# Designing a minibinder for a Devosia DUF6950 protein

The target was a DUF6950 domain-containing protein from Devosia, possibly a single domain of it.

Target sequence: MPWPPAIPARVPGWERAFVAVMTEQLALPFGWSPDAHCLGTPALLCVGMTGVDPMHGFKRHSTEAAAWKQLFKLGFSDVEGALQAVFPEISPLLARRGDCGILDQEVEGRPSIATFVIMGSQAVGRSPRGPVYVPVGALRRCFAIGAP

Starting binder sequence: MSEEKKRAQAEKVVFGLARSLKRLLGKEGLGTPEFQEFMEIVVDTLEEHQPDLDKAEERLIERLKKFLRKMGLSEEAIEKEVEVARRIFEEARQ

The two are predicted to dock like this:
């Protein structure tokens, strides 16, 4: 069965879903959540904004270790590979509210690839000390959530 | 060792090895059952043995060699990857 699924355009009213998902996600404690899987917040946004779950058919109520195994089972070495496989890459200059991106940052004293959600001129990621905001132009790669 | 520190240490090892293996084997190699099985063993071994990273390393180096031989790599290439893996473990101990 081919994966990933085709991701359609955002539905009318997608902005309400974007706000709902981000409000819930940013309120969660840093760390593990019941919906952890290799795409994380971008997958939830995709469901809300397009109606398509890019992780449909995959286990969602897993430990962090299980999510890491899921990533490897799909043939990726990190979240960057998974995002690239599911979502079209776009220039940070063209990225808009509701899209996502990645940045290398230090989490708990270690280098890590962190996922950021584009809010507007800034993107937000999660950290042990709460939300982290960066300019969209600081993101290394950006990915569109929803077809043009 | 706190659960947060254990998680950070495990993450360094898991994704350090995965990144190194992507560099070594390319995208095609990551799609193999052998890679998937090895990485599951990495995760499981760390979960079983932490905070005893020395024991985890000993077992994972053995399994890494077995995996790479199965993938058809030369002994020279395997030894080079083992050296990278040992460095990853050393960095994770910090």
């Amino acid at each position: 069965m081919p994966w990933p699924p085709a991701i359609p355009a955002r539905v009318p009213g997608w902005e309400r879903a974007f706000v709902a998902v981000m409000t819930e996600q940013l309120a969660l404690p840093f760390g593990w959540s019941p919906d952890a899987h290799c795409l994380g917040t971008p997958a939830l946004l995709c469901v809300g904004m397009t109606g398509v779950d890019p992780m449909h058919g995959f286990k969602r109520h897993s430990t962090e270790a299980a999510a890491w195994k899921q990533l490897f089972k799909l043939g990726f070495s990190d979240v960057e590979g998974a995002l690239q496989a599911v979502f079209p890459e776009i220039s940070p200059l063209l990225a808009r509210r509701g899209d996502c991106g990645i940045l290398d940052q230090e989490v708990e004293g270690r280098p890590s690839i962190a996922t950021f959600v584009i809010m507007g001129s800034q993107a937000v990621g999660r950290s042990p000390r709460g939300p982290v905001y960066v300019p969209v132009g600081a993101l290394r790669r950006c990915f569109a959530i929803g077809a043009p | 060792m706190s659960e947060e520190k254990k998680r950070a240490q495990a993450e360094k090892v898991v994704f350090g090895l995965a990144r190194s293996l992507k560099r070594l084997l390319g995208k095609e190699g990551l799609g193999t059952p052998e890679f998937q099985e090895f990485m599951e063993i990495v995760v499981d071994t760390l979960e079983e043995h932490q905070p005893d990273l020395d024991k985890a390393e000993e077992r994972l180096i053995e399994r890494l060699k077995k995996f790479l031989r199965k993938m058809g790599l030369s002994e020279e290439a395997i030894e080079k990857e083992v050296e990278v893996a040992r460095r990853i473990f050393e960095e994770a101990r910090q």

All structures and outcomes here were computed by a predictive model, and none was tested experimentally.

## Around target F72 and K69

In trial 1, F35V made the binder a far looser predicted partner than the starting design, the first baseline. Binder F35, on helix 3, had rested against target F72, but the valine variant could not be placed reliably. Valine was probably too short to replace the aromatic ring.

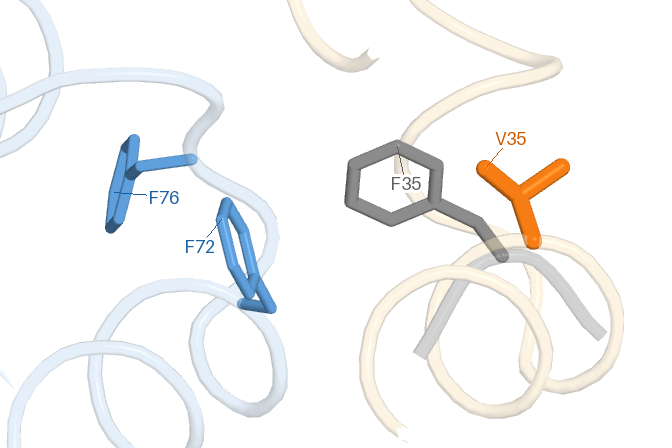
F35V beside target F72 and F76, with the old side chain gray, the new one orange and target residues blue. Throughout, dashed lines are the polar contacts of just the one model drawn; the text goes by what most predictions agree on, which may be fewer bonds.

In trial 2, the binder with E4L and E40I was a stronger predicted hit and became the baseline. On helix 1, E4 had only grazed target P128, whereas leucine met target F30. On helix 3, isoleucine kept the contact with target K69 and added K73, plausibly along the lysines' hydrocarbon stems. Either substitution could have supplied the gain.

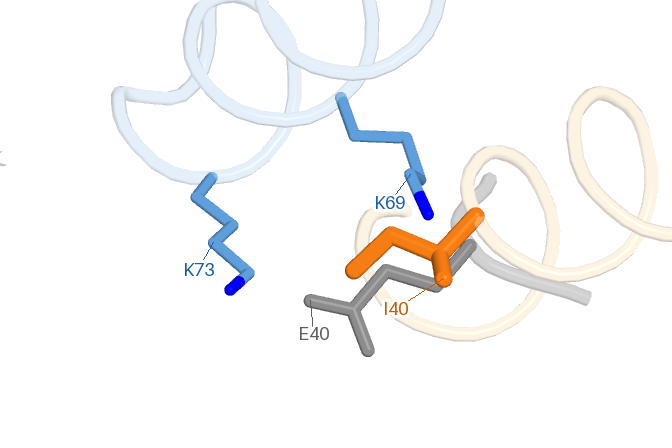
E40I with target K69 and K73.

Trial 3, F15L with I40F, destabilized the modelled complex. Binder F15, on helix 1, had lain against target W68, L71, F72, S77 and D78, while leucine merely brushed W68 and S77. F40 lost target K73, and binder R7 lost its salt bridge to target E64. Leucine probably underfilled the ring's site, though the effects were not separated.

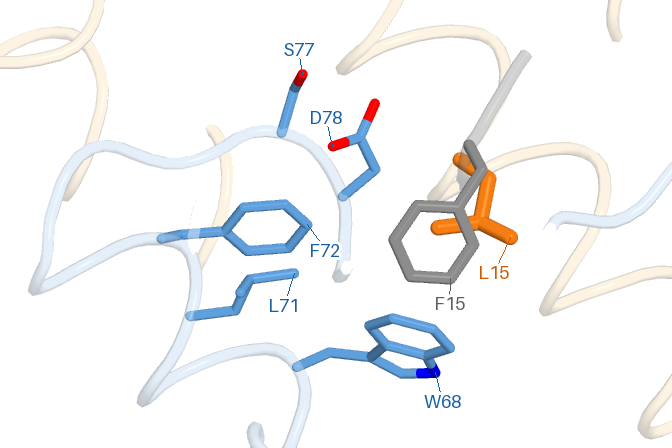
F15L among target W68, L71, F72, S77 and D78.

Trial 4 combined L4I, K12Y and V43D, giving a far looser predicted partner with no dependable placement. Previously, binder L4 had met target F30, K12 had touched target R110 and P111 and hydrogen-bonded to the G109 backbone, and V43 had sat against target A65 and K69. Burying a charge at 43 was one plausible cause.

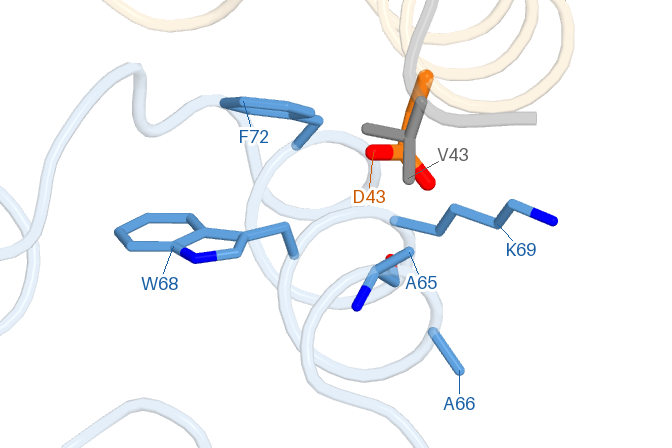
V43D with target A65, A66, W68, K69 and F72.

In trial 5, the binder with L4E, L30V and I40E was a weaker predicted hit than the baseline. The restored glutamates gave up target F30 and K73, and binder E11 lost its salt bridge to target R110. New contacts, including V30 on helix 2 with target F76 and S77 and a bridge from binder E91 to target R110, apparently did not compensate.

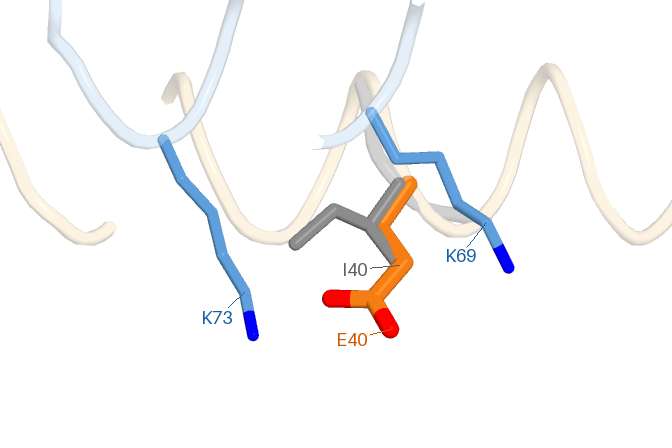
I40E with target K69 and K73.

## Helix 1 and its neighbors at target W68 and S77

Trial 6, E11L, greatly destabilized the predicted complex. Binder E11 had lain against target W68 and formed a salt bridge with R110. Leucine lost both and touched target W32 instead. This suggested that position 11 favored a polar tip, despite its aromatic neighbor.

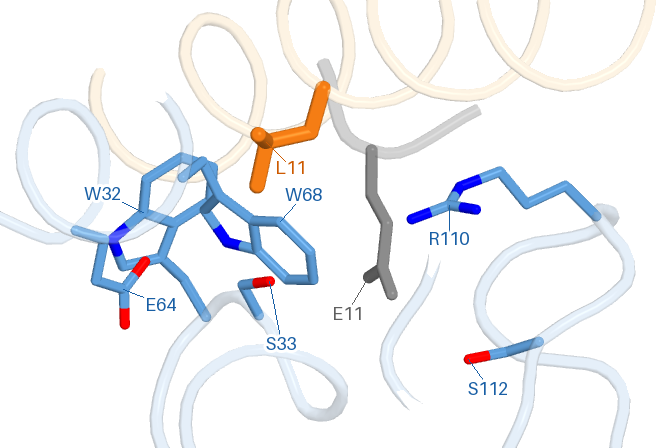
E11L with target W32, S33, E64, W68, R110 and S112.

With K22R and M39Q in trial 7, the target was predicted to find the binder a far looser partner. Binder K22 had contacted target S77 and M39 had contacted target F72, but the variant had no trustworthy position. A polar amide may have suited that aromatic surface poorly, although the bulkier arginine could also have contributed.

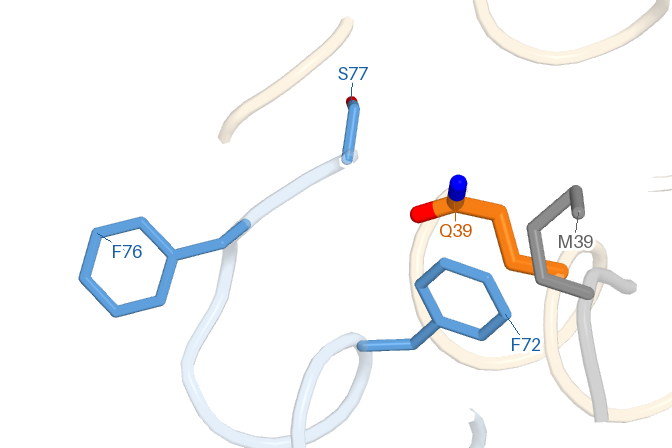
M39Q with target F72, F76 and S77.

In trial 8, the binder carrying E11V and F15S was a weaker predicted hit. Valine still touched target R110 but lost the salt bridge and W68, while serine kept only W68 from the broad F15 footprint. Binder R7 also left target E64. Both substitutions shortened interface side chains, so either could have been responsible.

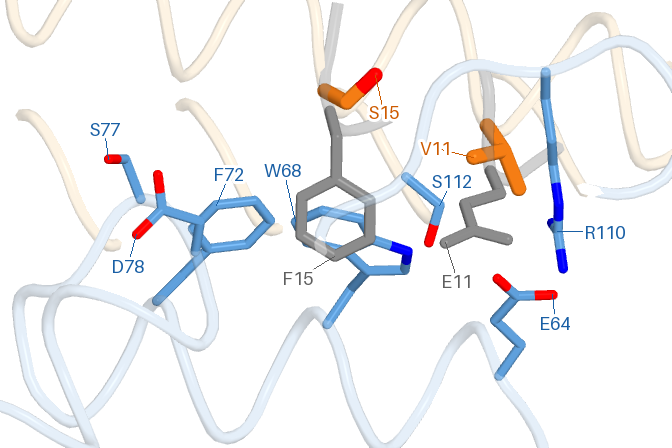
F15S and E11V with target E64, W68, F72, S77, D78, R110 and S112.

Trial 9, comprising E11Q, K12I and E47Y, left predicted stability about unchanged, and the baseline stayed. Glutamine retained target W68 without the salt bridge, isoleucine kept only target R110, and tyrosine on helix 3 added target W68 to A65. The bridge therefore seemed dispensable with a polar residue at 11, unless the tyrosine masked its loss.

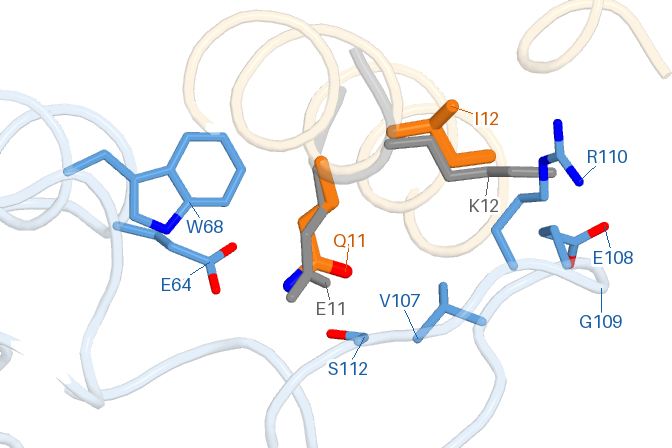
E11Q and K12I with target E64, W68, V107, E108, G109, R110 and S112.

In trial 10, R19N made the binder a tighter predicted partner and was carried forward. Binder R19 had made no consistent contact, whereas asparagine hydrogen-bonded to target S77, its short amide apparently suiting that loop. Binder L4 also gained target V107 and E108, and binder K5 reached E108. The improvement came even though E11 lost its salt bridge.

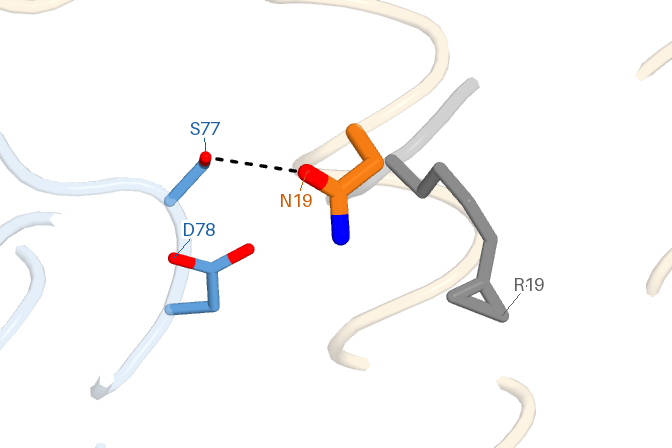
R19N with target S77 and D78.

## Along both contacting helices

In trial 11, the binder with Q36S was a weaker predicted hit than the baseline. Glutamine and serine both touched target K73, so local contacts did not explain the result. The losses lay elsewhere: binder L4 left target V107, binder R7 left target E64, and the binder A92 backbone lost its hydrogen bond to target R110.

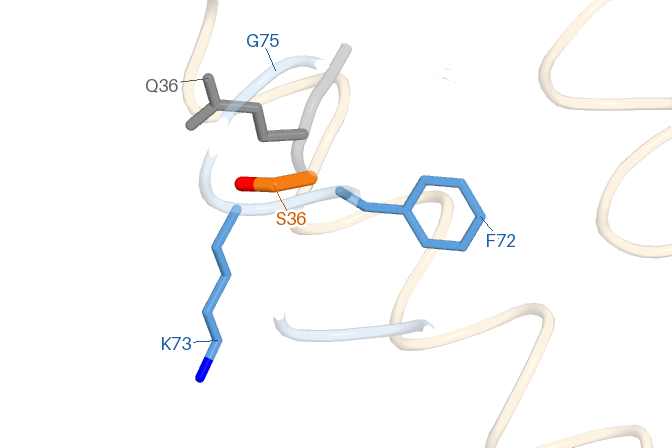
Q36S with target F72, K73 and G75.

Trial 12, combining E11K, K12A and V14T, stabilized the modelled complex and set a new baseline. Lysine preserved the contact with target W68 and the hydrogen bond to S112 that E11 had by then acquired. Alanine kept target R110 but not P111, and threonine, like valine, met target W68 and F72. Binder V43 gained those same rings. Removing a positive charge beside target R110 may have helped, but no substitution was tested alone.

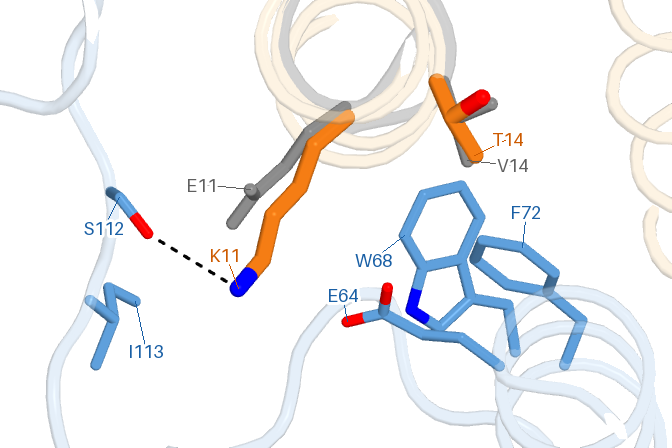
E11K and V14T with target E64, W68, F72, S112 and I113.

With T14V and Q36S in trial 13, the binder was an essentially unchanged predicted partner, and neither was kept. Valine held target W68 and F72, suggesting that shape mattered more at 14 than a hydroxyl. Serine added target F72 to K73, while binder V43 lost F72. The cost of Q36S thus seemed to depend on its background.

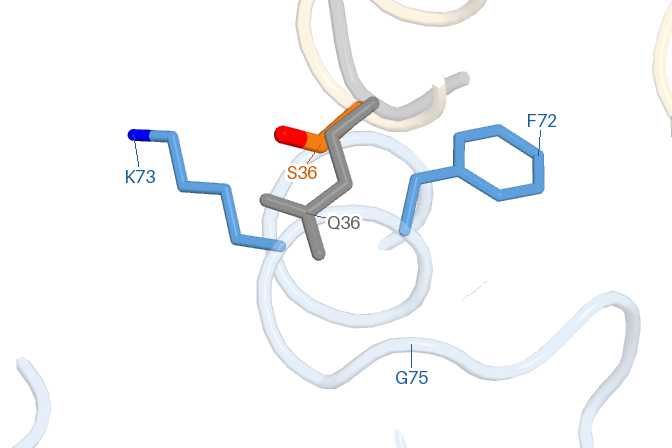
Q36S with target F72, K73 and G75.

In trial 14, the binder with V43L was a far weaker predicted hit. Valine had nestled among target A65, W68, K69 and F72. Leucine kept K69 and F72 but traded the others for W32, and the binder shifted, taking its L4 away from target F30, E108 and P128. The longer side chain probably did not fit the original arrangement.

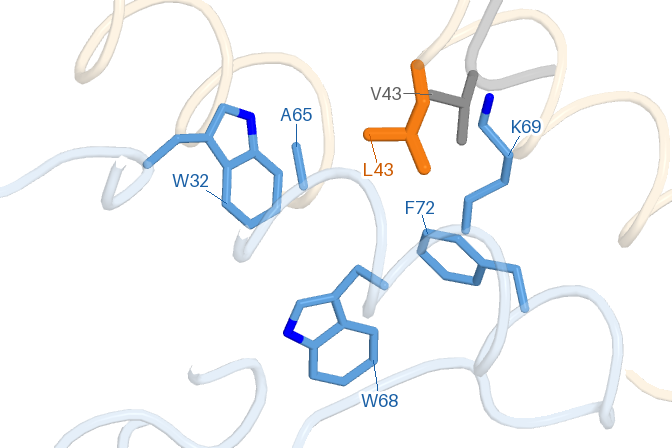
V43L with target W32, A65, W68, K69 and F72.

## The end of the target helix and the binder's loop

Trial 15, with F35Y, Q36S and P51G, greatly destabilized the predicted complex. Tyrosine kept target F72, reached G75 and hydrogen-bonded to the F76 backbone, but serine only skimmed target F72 and K73. Binder L4 and A8 lost contacts too. Neither residue at loop position 51 steadily touched the target, though glycine may have loosened the binder's fold.

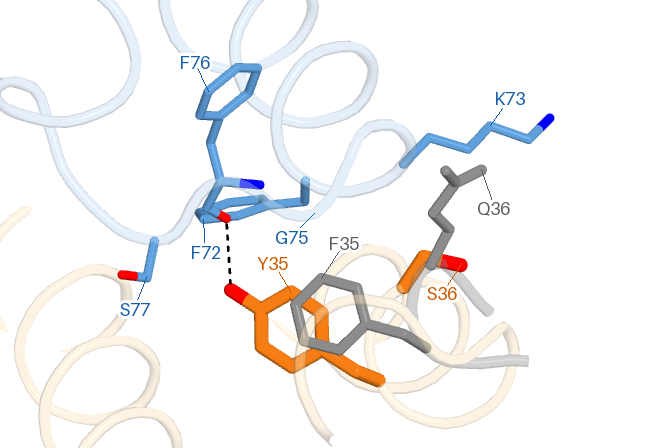
F35Y and Q36S with target F72, K73, G75, F76 and S77.

In trial 16, T14V with F35Y gave a predicted partner about as tight as the baseline, which stayed. Valine again matched threonine's contacts, while tyrosine exchanged contact with target F72 for a hydrogen bond to the F76 backbone. Tyrosine was tolerable here, so it was unlikely to explain the previous loss alone.

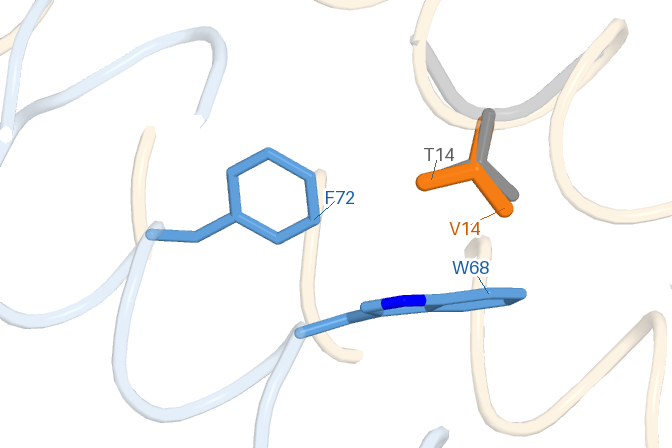
T14V with target W68 and F72.

In trial 17, the binder with Q50K was a comparable predicted hit and was not adopted. Neither side chain at this loop position made lasting contact with the target, consistent with the lack of effect.

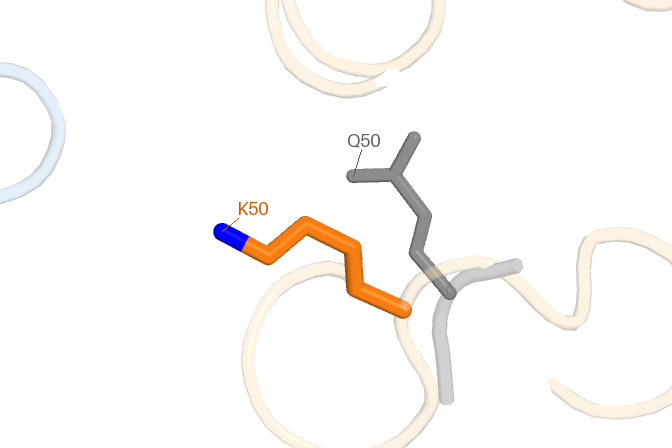
Q50K, with no target residue near enough to draw.

## What the target favored

The best design came from trial 12 and carried E4L, E11K, K12A, V14T, R19N and E40I. It was predicted to bind far better than the start, with a confidently modelled interface.

Final binder sequence: MSELKKRAQAKAVTFGLANSLKRLLGKEGLGTPEFQEFMIIVVDTLEEHQPDLDKAEERLIERLKKFLRKMGLSEEAIEKEVEVARRIFEEARQ

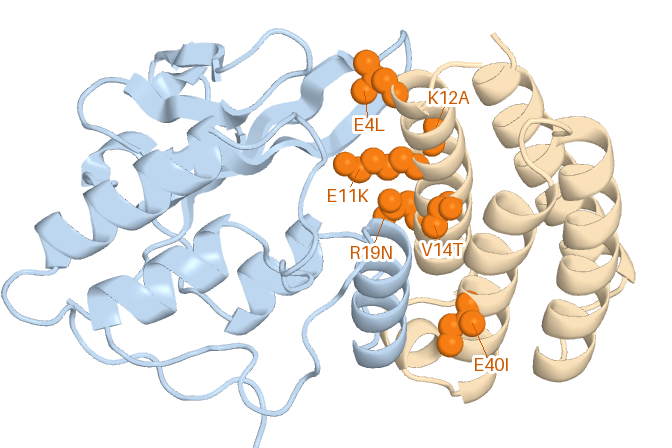
The final complex, with the target pale blue, the binder pale orange and side chains that differ from the start as orange spheres.

The predictions favored a close-fitting, largely nonpolar core around target W68 and F72: aromatic rings at binder positions 15 and 35, methionine at 39, valine at 43, and threonine or valine at 14. At the edges, they favored binder L4 against target F30 and I40 along target K69 and K73. Evidence for 4, 14, 15, 39 and 40 came only from combined substitutions.

Around that core, they favored a long polar side chain at binder position 11, asparagine at 19 for target S77 and D78, and glutamine as the safer choice at 36. Binder R7 and D44 formed salt bridges with target E64 and K69, although neither was varied.

The predictions argued against shrinking the aromatic residues, enlarging or charging position 43, and placing a purely hydrophobic side chain at 11.